Target, an HD domain-containing protein from Pseudomonas: MSTLERAIAVAARAHEGHRDKIGAAYILHPLRVMLRVSTTEQRIVAVLHEVLQASPMTLSDLAREGFALKILAAVQALSQRGGESDEAFVARVGCDPLARVVKLADLADETDVTRLVIPGPAEIAHLQRCQQASAYLQTLT

Starting design, a 94-residue minibinder: SAAAEAFTTHLVYFYASGPEKLLEKLRKAMEAGDYKKAAKVVEEIIEAYKKMDKEAGEEMEKAFEELLAEDGDDHEEGELNASARILLKKLLLN

This is the structural model for those sequences.
Amino acid sequence: MSTLERAIAVAARAHEGHRDKIGAAYILHPLRVMLRVSTTEQRIVAVLHEVLQASPMTLSDLAREGFALKILAAVQALSQRGGESDEAFVARVGCDPLARVVKLADLADETDVTRLVIPGPAEIAHLQRCQQASAYLQTLT
Amino acid sequence: SAAAEAFTTHLVYFYASGPEKLLEKLRKAMEAGDYKKAAKVVEEIIEAYKKMDKEAGEEMEKAFEELLAEDGDDHEEGELNASARILLKKLLLN
């Protein structure tokens, strides 16, 4: 099984040059999510959870890096599909125990980051969506 | 390779939705180095996957056939070749 260090290196390459809405390096988001979870498997999934959307990397590329099927399935579950509603996405994530834990941490980071600014209507709506998704996923644990 | 990518993608989908017992059977065959049994279990997985989604299962079957062809024919019939062994070890064995 590949290491957490390799997962961080892969994520750093995938997110290189990307910025968030406030201009910070985007890699900081998966790193914060990684630090919110506790097991090595959870941290590997957390740091990789947006690699497939952020880069041309594929599941086969991640397998070549040494990440096992359980990790790949969780990363894929955390990747929203084209045309998939937010509700359908959250439900699908809930079916994977590893992805579920990571998504809860992801939603917590989104909540914290949104609360760092003076909230307008868009930020309030976003917080409500995060709260709804978190509540649903917590019913499954 | 394109075959390895397609096969990996479908195996991940099967992991998410298919019978856990077949994946555990494959893992044990790989741990034992029983590459004839492992090849048979992959075929069992493909057949189970076809019952879930016929088109996806046929795509997985074609990808497996192509993967087995990549090393030429310097391996025994009905046995995983080097490429398939490497891929499945990475996916199933830590």

The site is mostly helical. It combines nonpolar target residues L59, A63, L69, L72 and A73 with polar T58, S60, R64, K70 and Q76, and a loop around G66. The binder meets it with helices 1 and 5.

All structures and binding outcomes here are computed predictions rather than measurements. Each step mutates the working design, the best binder so far, and is compared with it.

## Step 1

Does the Y15D and N94L variant bind the target less well than the working design?

Result: Yes, it is predicted to bind less well, and is dropped. Binder Y15 lies against target L69, K70 and A73, while N94, at the binder's tip, only grazes the target. A short, charged aspartate may cover that patch poorly, though the variant has no reliable pose to show it.

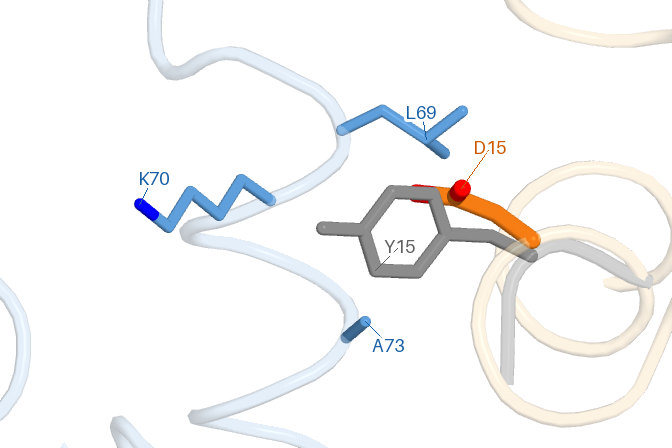
Y15D laid onto the earlier pose, with the old side chain gray, the new one orange and target L69, K70 and A73 blue. Dashes in these pictures mark polar contacts in a single prediction; the text goes by what most predictions agree on, which may be fewer bonds.

## Step 2

Would L11Y with L91F strengthen the binder's grip?

Result: No, the predicted grip weakens greatly. Both binder leucines rest on target L69, and L91 also meets target A63. Aromatic rings may be too bulky here, but the variant cannot be placed with confidence.

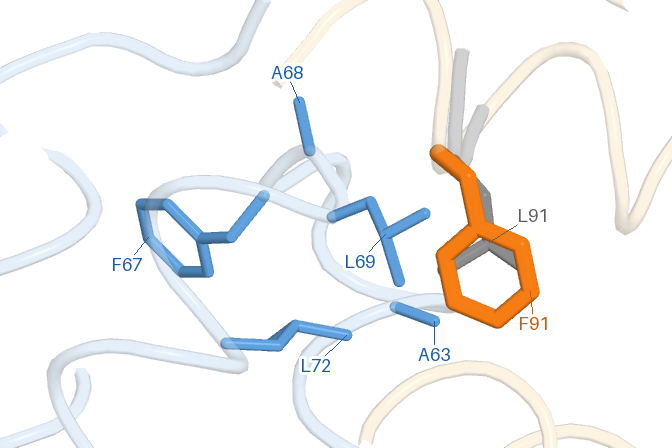
L91F overlaid on the earlier pose, near target A63, L69 and L72.

## Step 3

Does E5Y with Y13V reduce the binder's affinity?

Result: Yes, predicted affinity falls sharply. In helix 1, binder E5 meets target T58 and binder Y13 meets target Q76. Both partners are polar, and valine offers no side-chain hydrogen bond, but without a dependable pose the cause stays open.

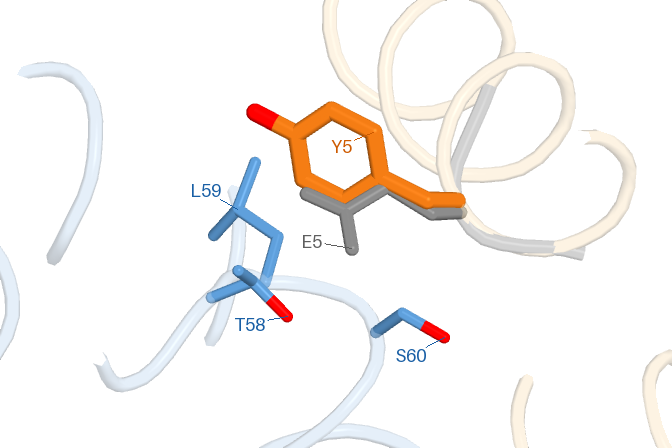
E5Y beside target T58, L59 and S60.

## Step 4

Would T8H with L11F be a gain or a loss for binding?

Result: A large predicted loss. Binder T8 sits against target L59 and S60, and binder L11 against target L69. The new contacts are uncertain, but larger rings on this face could hold helix 1 away from the target.

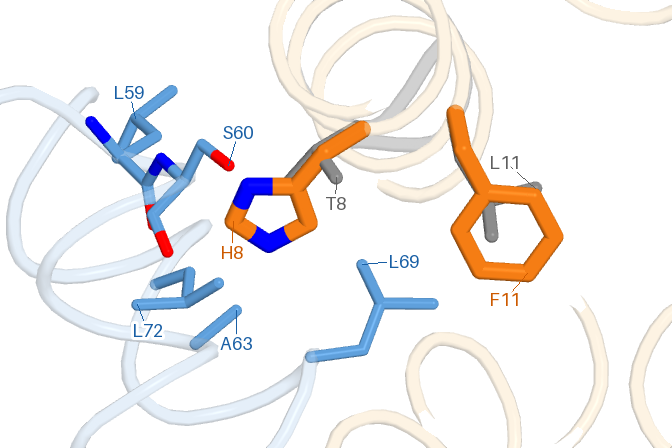
T8H and L11F overlaid on the earlier pose, near target L59, S60 and L69.

## Step 5

Should I prioritize A4Y with L91Y when choosing binders to make?

Result: No, predicted binding falls steeply, leaving no clear pose. Binder A4 only brushes target S60, whereas binder L91 both touches target L69 and shares a backbone hydrogen bond with it. A bulky tyrosine could disturb either spot.

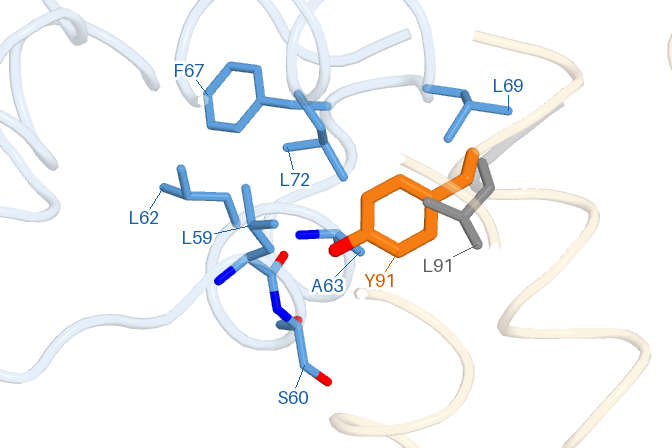
L91Y overlaid on the earlier pose, near target A63, F67, L69 and L72.

## Step 6

If Y13Q and L91Y were made, would binding suffer?

Result: Yes, it is predicted to suffer badly, and the pose is unresolved. Glutamine could in principle hydrogen-bond with target Q76, the neighbour of binder Y13. Suspicion falls on the recurring ring at binder position 91, facing target A63 and L69, though it is not tested alone.

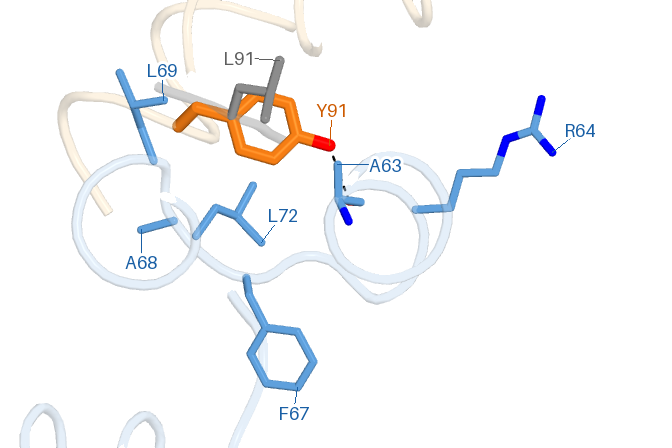
L91Y among target A63, R64, L69 and L72.

## Step 7

Does the T8A and N94W variant bind less well than the working design?

Result: Yes, far less well in the prediction. Alanine offers target L59 and S60 less surface than threonine, while tryptophan adds bulk where binder N94 skims target M1 and A68. With no trustworthy pose, either could be responsible.

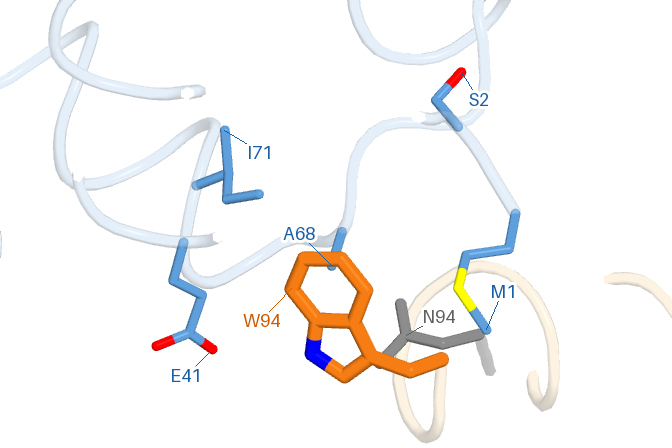
N94W near target M1, S2 and A68.

## Step 8

Would Y15M alone strengthen the grip?

Result: No, it weakens the predicted grip and leaves the binder's placement uncertain. Methionine is hydrophobic but has no flat ring, which suggests that tyrosine's shape matters for covering target L69, K70 and A73.

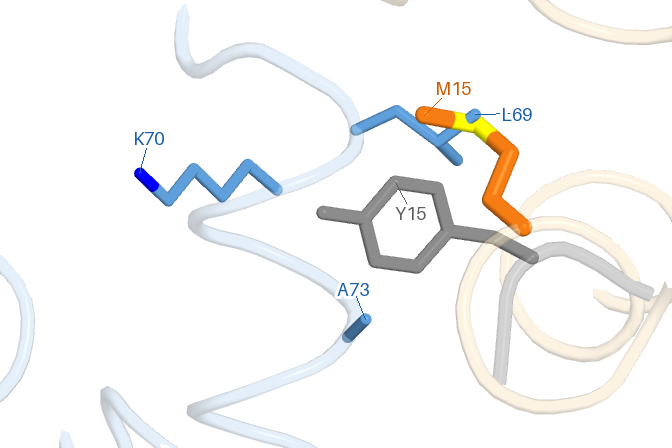
Y15M overlaid on the earlier pose, against target L69, K70 and A73.

## Step 9

Does Y15W with L87F reduce affinity?

Result: Yes, computed affinity drops greatly, so the start remains the working design. Binder L87 hardly reaches target A63, while binder Y15 covers target L69, K70 and A73. Tryptophan may be too large for that patch, though no settled pose confirms this.

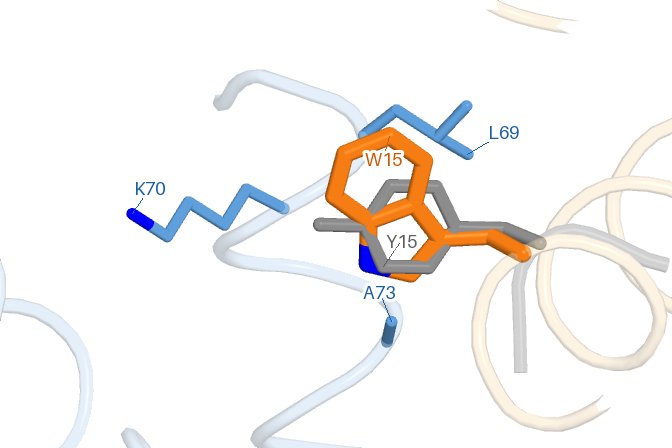
Y15W beside target L69, K70 and A73.

## Step 10

Would Y13T with L87F be a gain or a loss?

Result: A predicted gain, and both mutations are kept. Binder T13 hydrogen-bonds to target Q76, where tyrosine only leaned on it. Binder F87 spreads over target S60, A63 and R64, well beyond leucine's light touch. Either change may outweigh the contact that binder V12 loses with target L59.

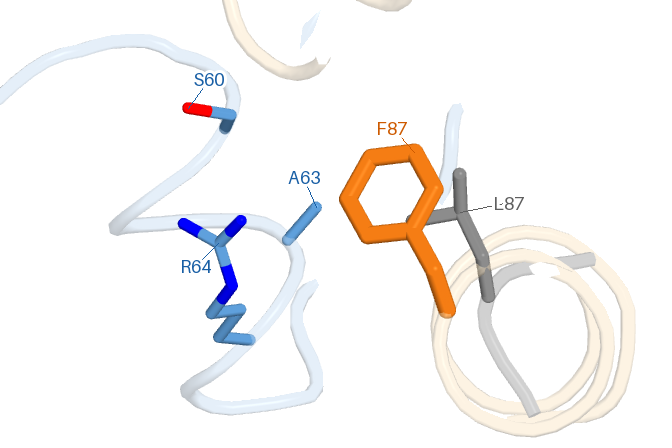
L87F beside target S60, A63 and R64.

## Step 11

Should I prioritize Y15S with L91F?

Result: No, predicted binding falls far below the working design's. Serine is probably too small to replace tyrosine over target L69, K70 and A73, and phenylalanine may crowd target L69 where leucine fits. The pose is too uncertain to tell.

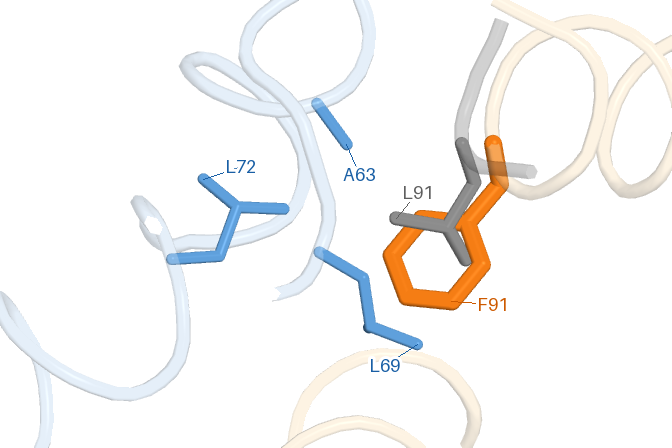
L91F near target A63, L69 and L72.

## Step 12

If L91M were made, would binding suffer?

Result: No, it is predicted to improve, and M91 joins the working design. Before this mutation, binder L91 touches only target L69. Methionine reaches target A63, L69 and L72, and the backbone hydrogen bond with L69 returns. Its flexible, unbranched chain probably settles into space that leucine and rigid rings fit less well.

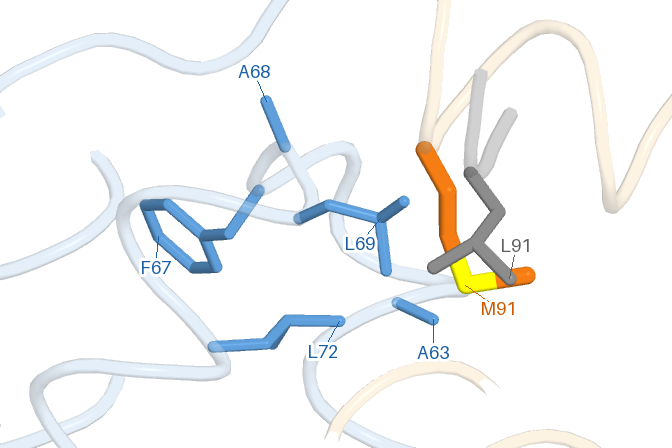
L91M among target A63, L69 and L72.

## Step 13

Does the A4G and Y15E variant bind less well than the working design?

Result: Yes, it is predicted to bind much less well, with no convincing pose. Binder A4 scarcely meets target S60 and R64, but glycine can loosen a helix. Glutamate might pair with target K70, yet probably cannot replace the ring over target L69 and A73.

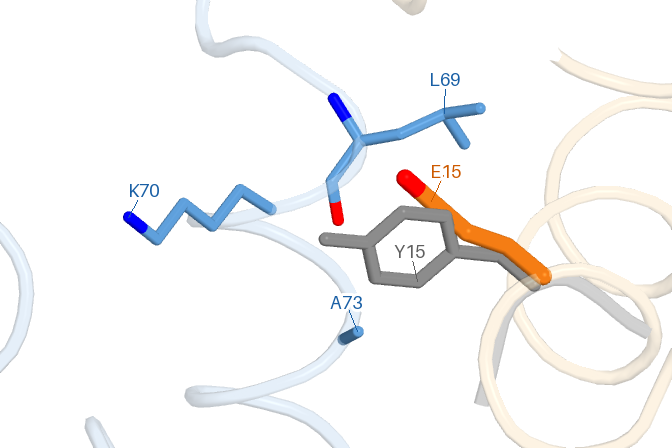
Y15E overlaid on the earlier pose, near target L69, K70 and A73.

## Step 14

Would F87L with K90N strengthen the grip?

Result: Yes, predicted binding strengthens, and both are carried forward. Back as leucine, binder position 87 gives up target S60 and A63 but keeps R64. Binder K90 hydrogen-bonds to the backbone of target R64, whereas N90 bonds to the backbones of both A63 and R64, so a short amide may suit this helix end. Meanwhile, contact with target L69 passes from binder L11 to V12.

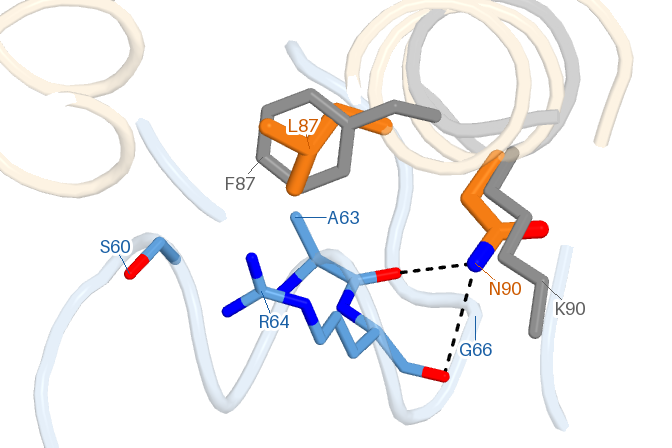
K90N and F87L near target S60, A63, R64 and G66.

## Step 15

Does E5D with T8V reduce affinity?

Result: No, it raises predicted affinity, and both are kept. Binder D5 retains hydrogen bonds to target T58 and S60, but loses glutamate's backbone bonds and its contact with target L59. Binder V8 meets target L59 and S60 as threonine does, with a methyl replacing the hydroxyl, which may better suit the leucine. Binder V12 also regains target L59, while binder N90 stops resting on target A63.

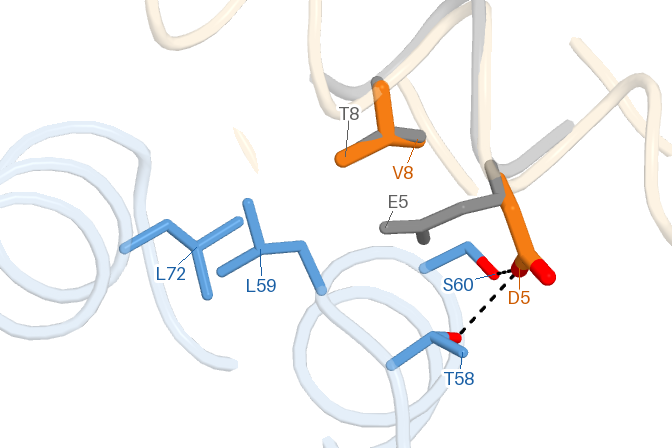
E5D and T8V beside target T58, L59 and S60.

## Step 16

Would M91G with L92Y be a gain or a loss?

Result: A large predicted loss, and neither is kept. Binder G91 makes no lasting contact, giving up methionine's hold on target A63, L69 and L72, and binder N94 loses a hydrogen bond to the backbone of target G66. Binder position 92 touches target L69 either way, so the missing methionine is the likelier cause. New contacts from binder L11 and L87 do not compensate.

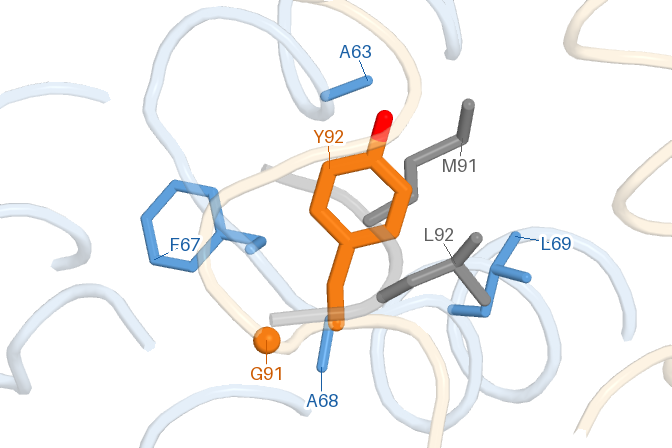
M91G and L92Y near target A63, A68 and L69, with the old binder laid onto the new pose.

## Step 17

Should I prioritize N90Y?

Result: No, predicted binding falls, so N90 stays. Tyrosine lies across target A63, R64 and G66 but lacks asparagine's hydrogen bond to the A63 backbone. That bond appears to be worth more than the broader contact.

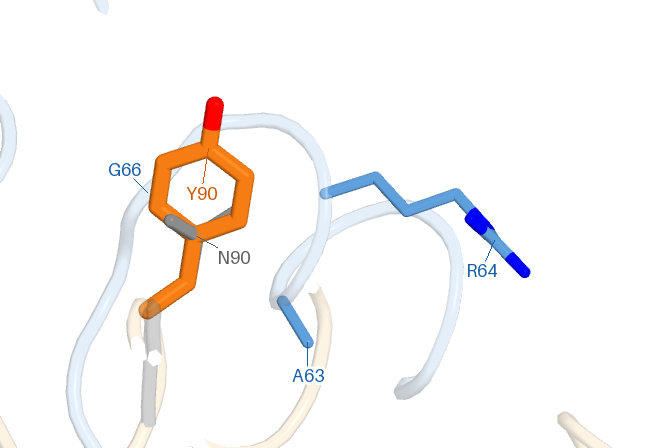
N90Y beside target A63, R64 and G66.

## What the target wants

The best design overall carries E5D, T8V, Y13T, K90N and L91M, and is predicted to bind far better than the start.

Its sequence: SAAADAFVTHLVTFYASGPEKLLEKLRKAMEAGDYKKAAKVVEEIIEAYKKMDKEAGEEMEKAFEELLAEDGDDHEEGELNASARILLKNMLLN

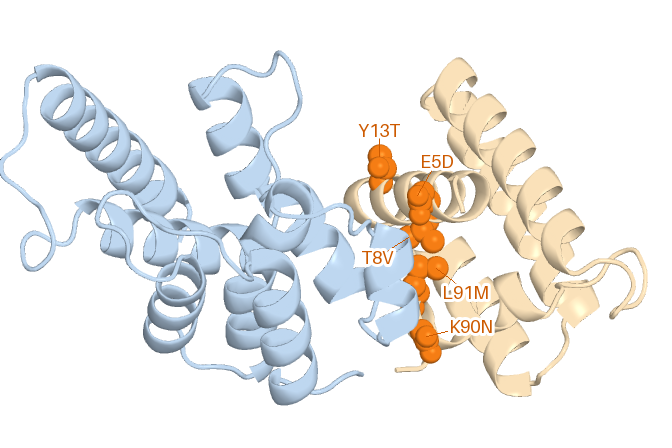
The whole final complex, with the target pale blue, the binder pale orange and side chains that differ from the start as orange spheres.

The predictions favor a hydrophobic centre, with binder V8, V12, Y15, M91 and L92 covering target L59, A63, L69, L72 and A73. Single mutations support flexible methionine at binder position 91, tyrosine at 15 and asparagine at 90. Around the centre, short polar side chains are favored: binder D5 for target T58 and S60, binder T13 for target Q76, and binder N90 for the target A63 backbone. The support for D5, V8 and T13 comes only from paired mutations.

The predictions argue against replacing binder Y15 or trading the hydrogen bond at 90 for bulk. Less certainly, since these changes come in pairs, they also disfavor glycine at 91 and aromatic rings at 8, 11 or 91.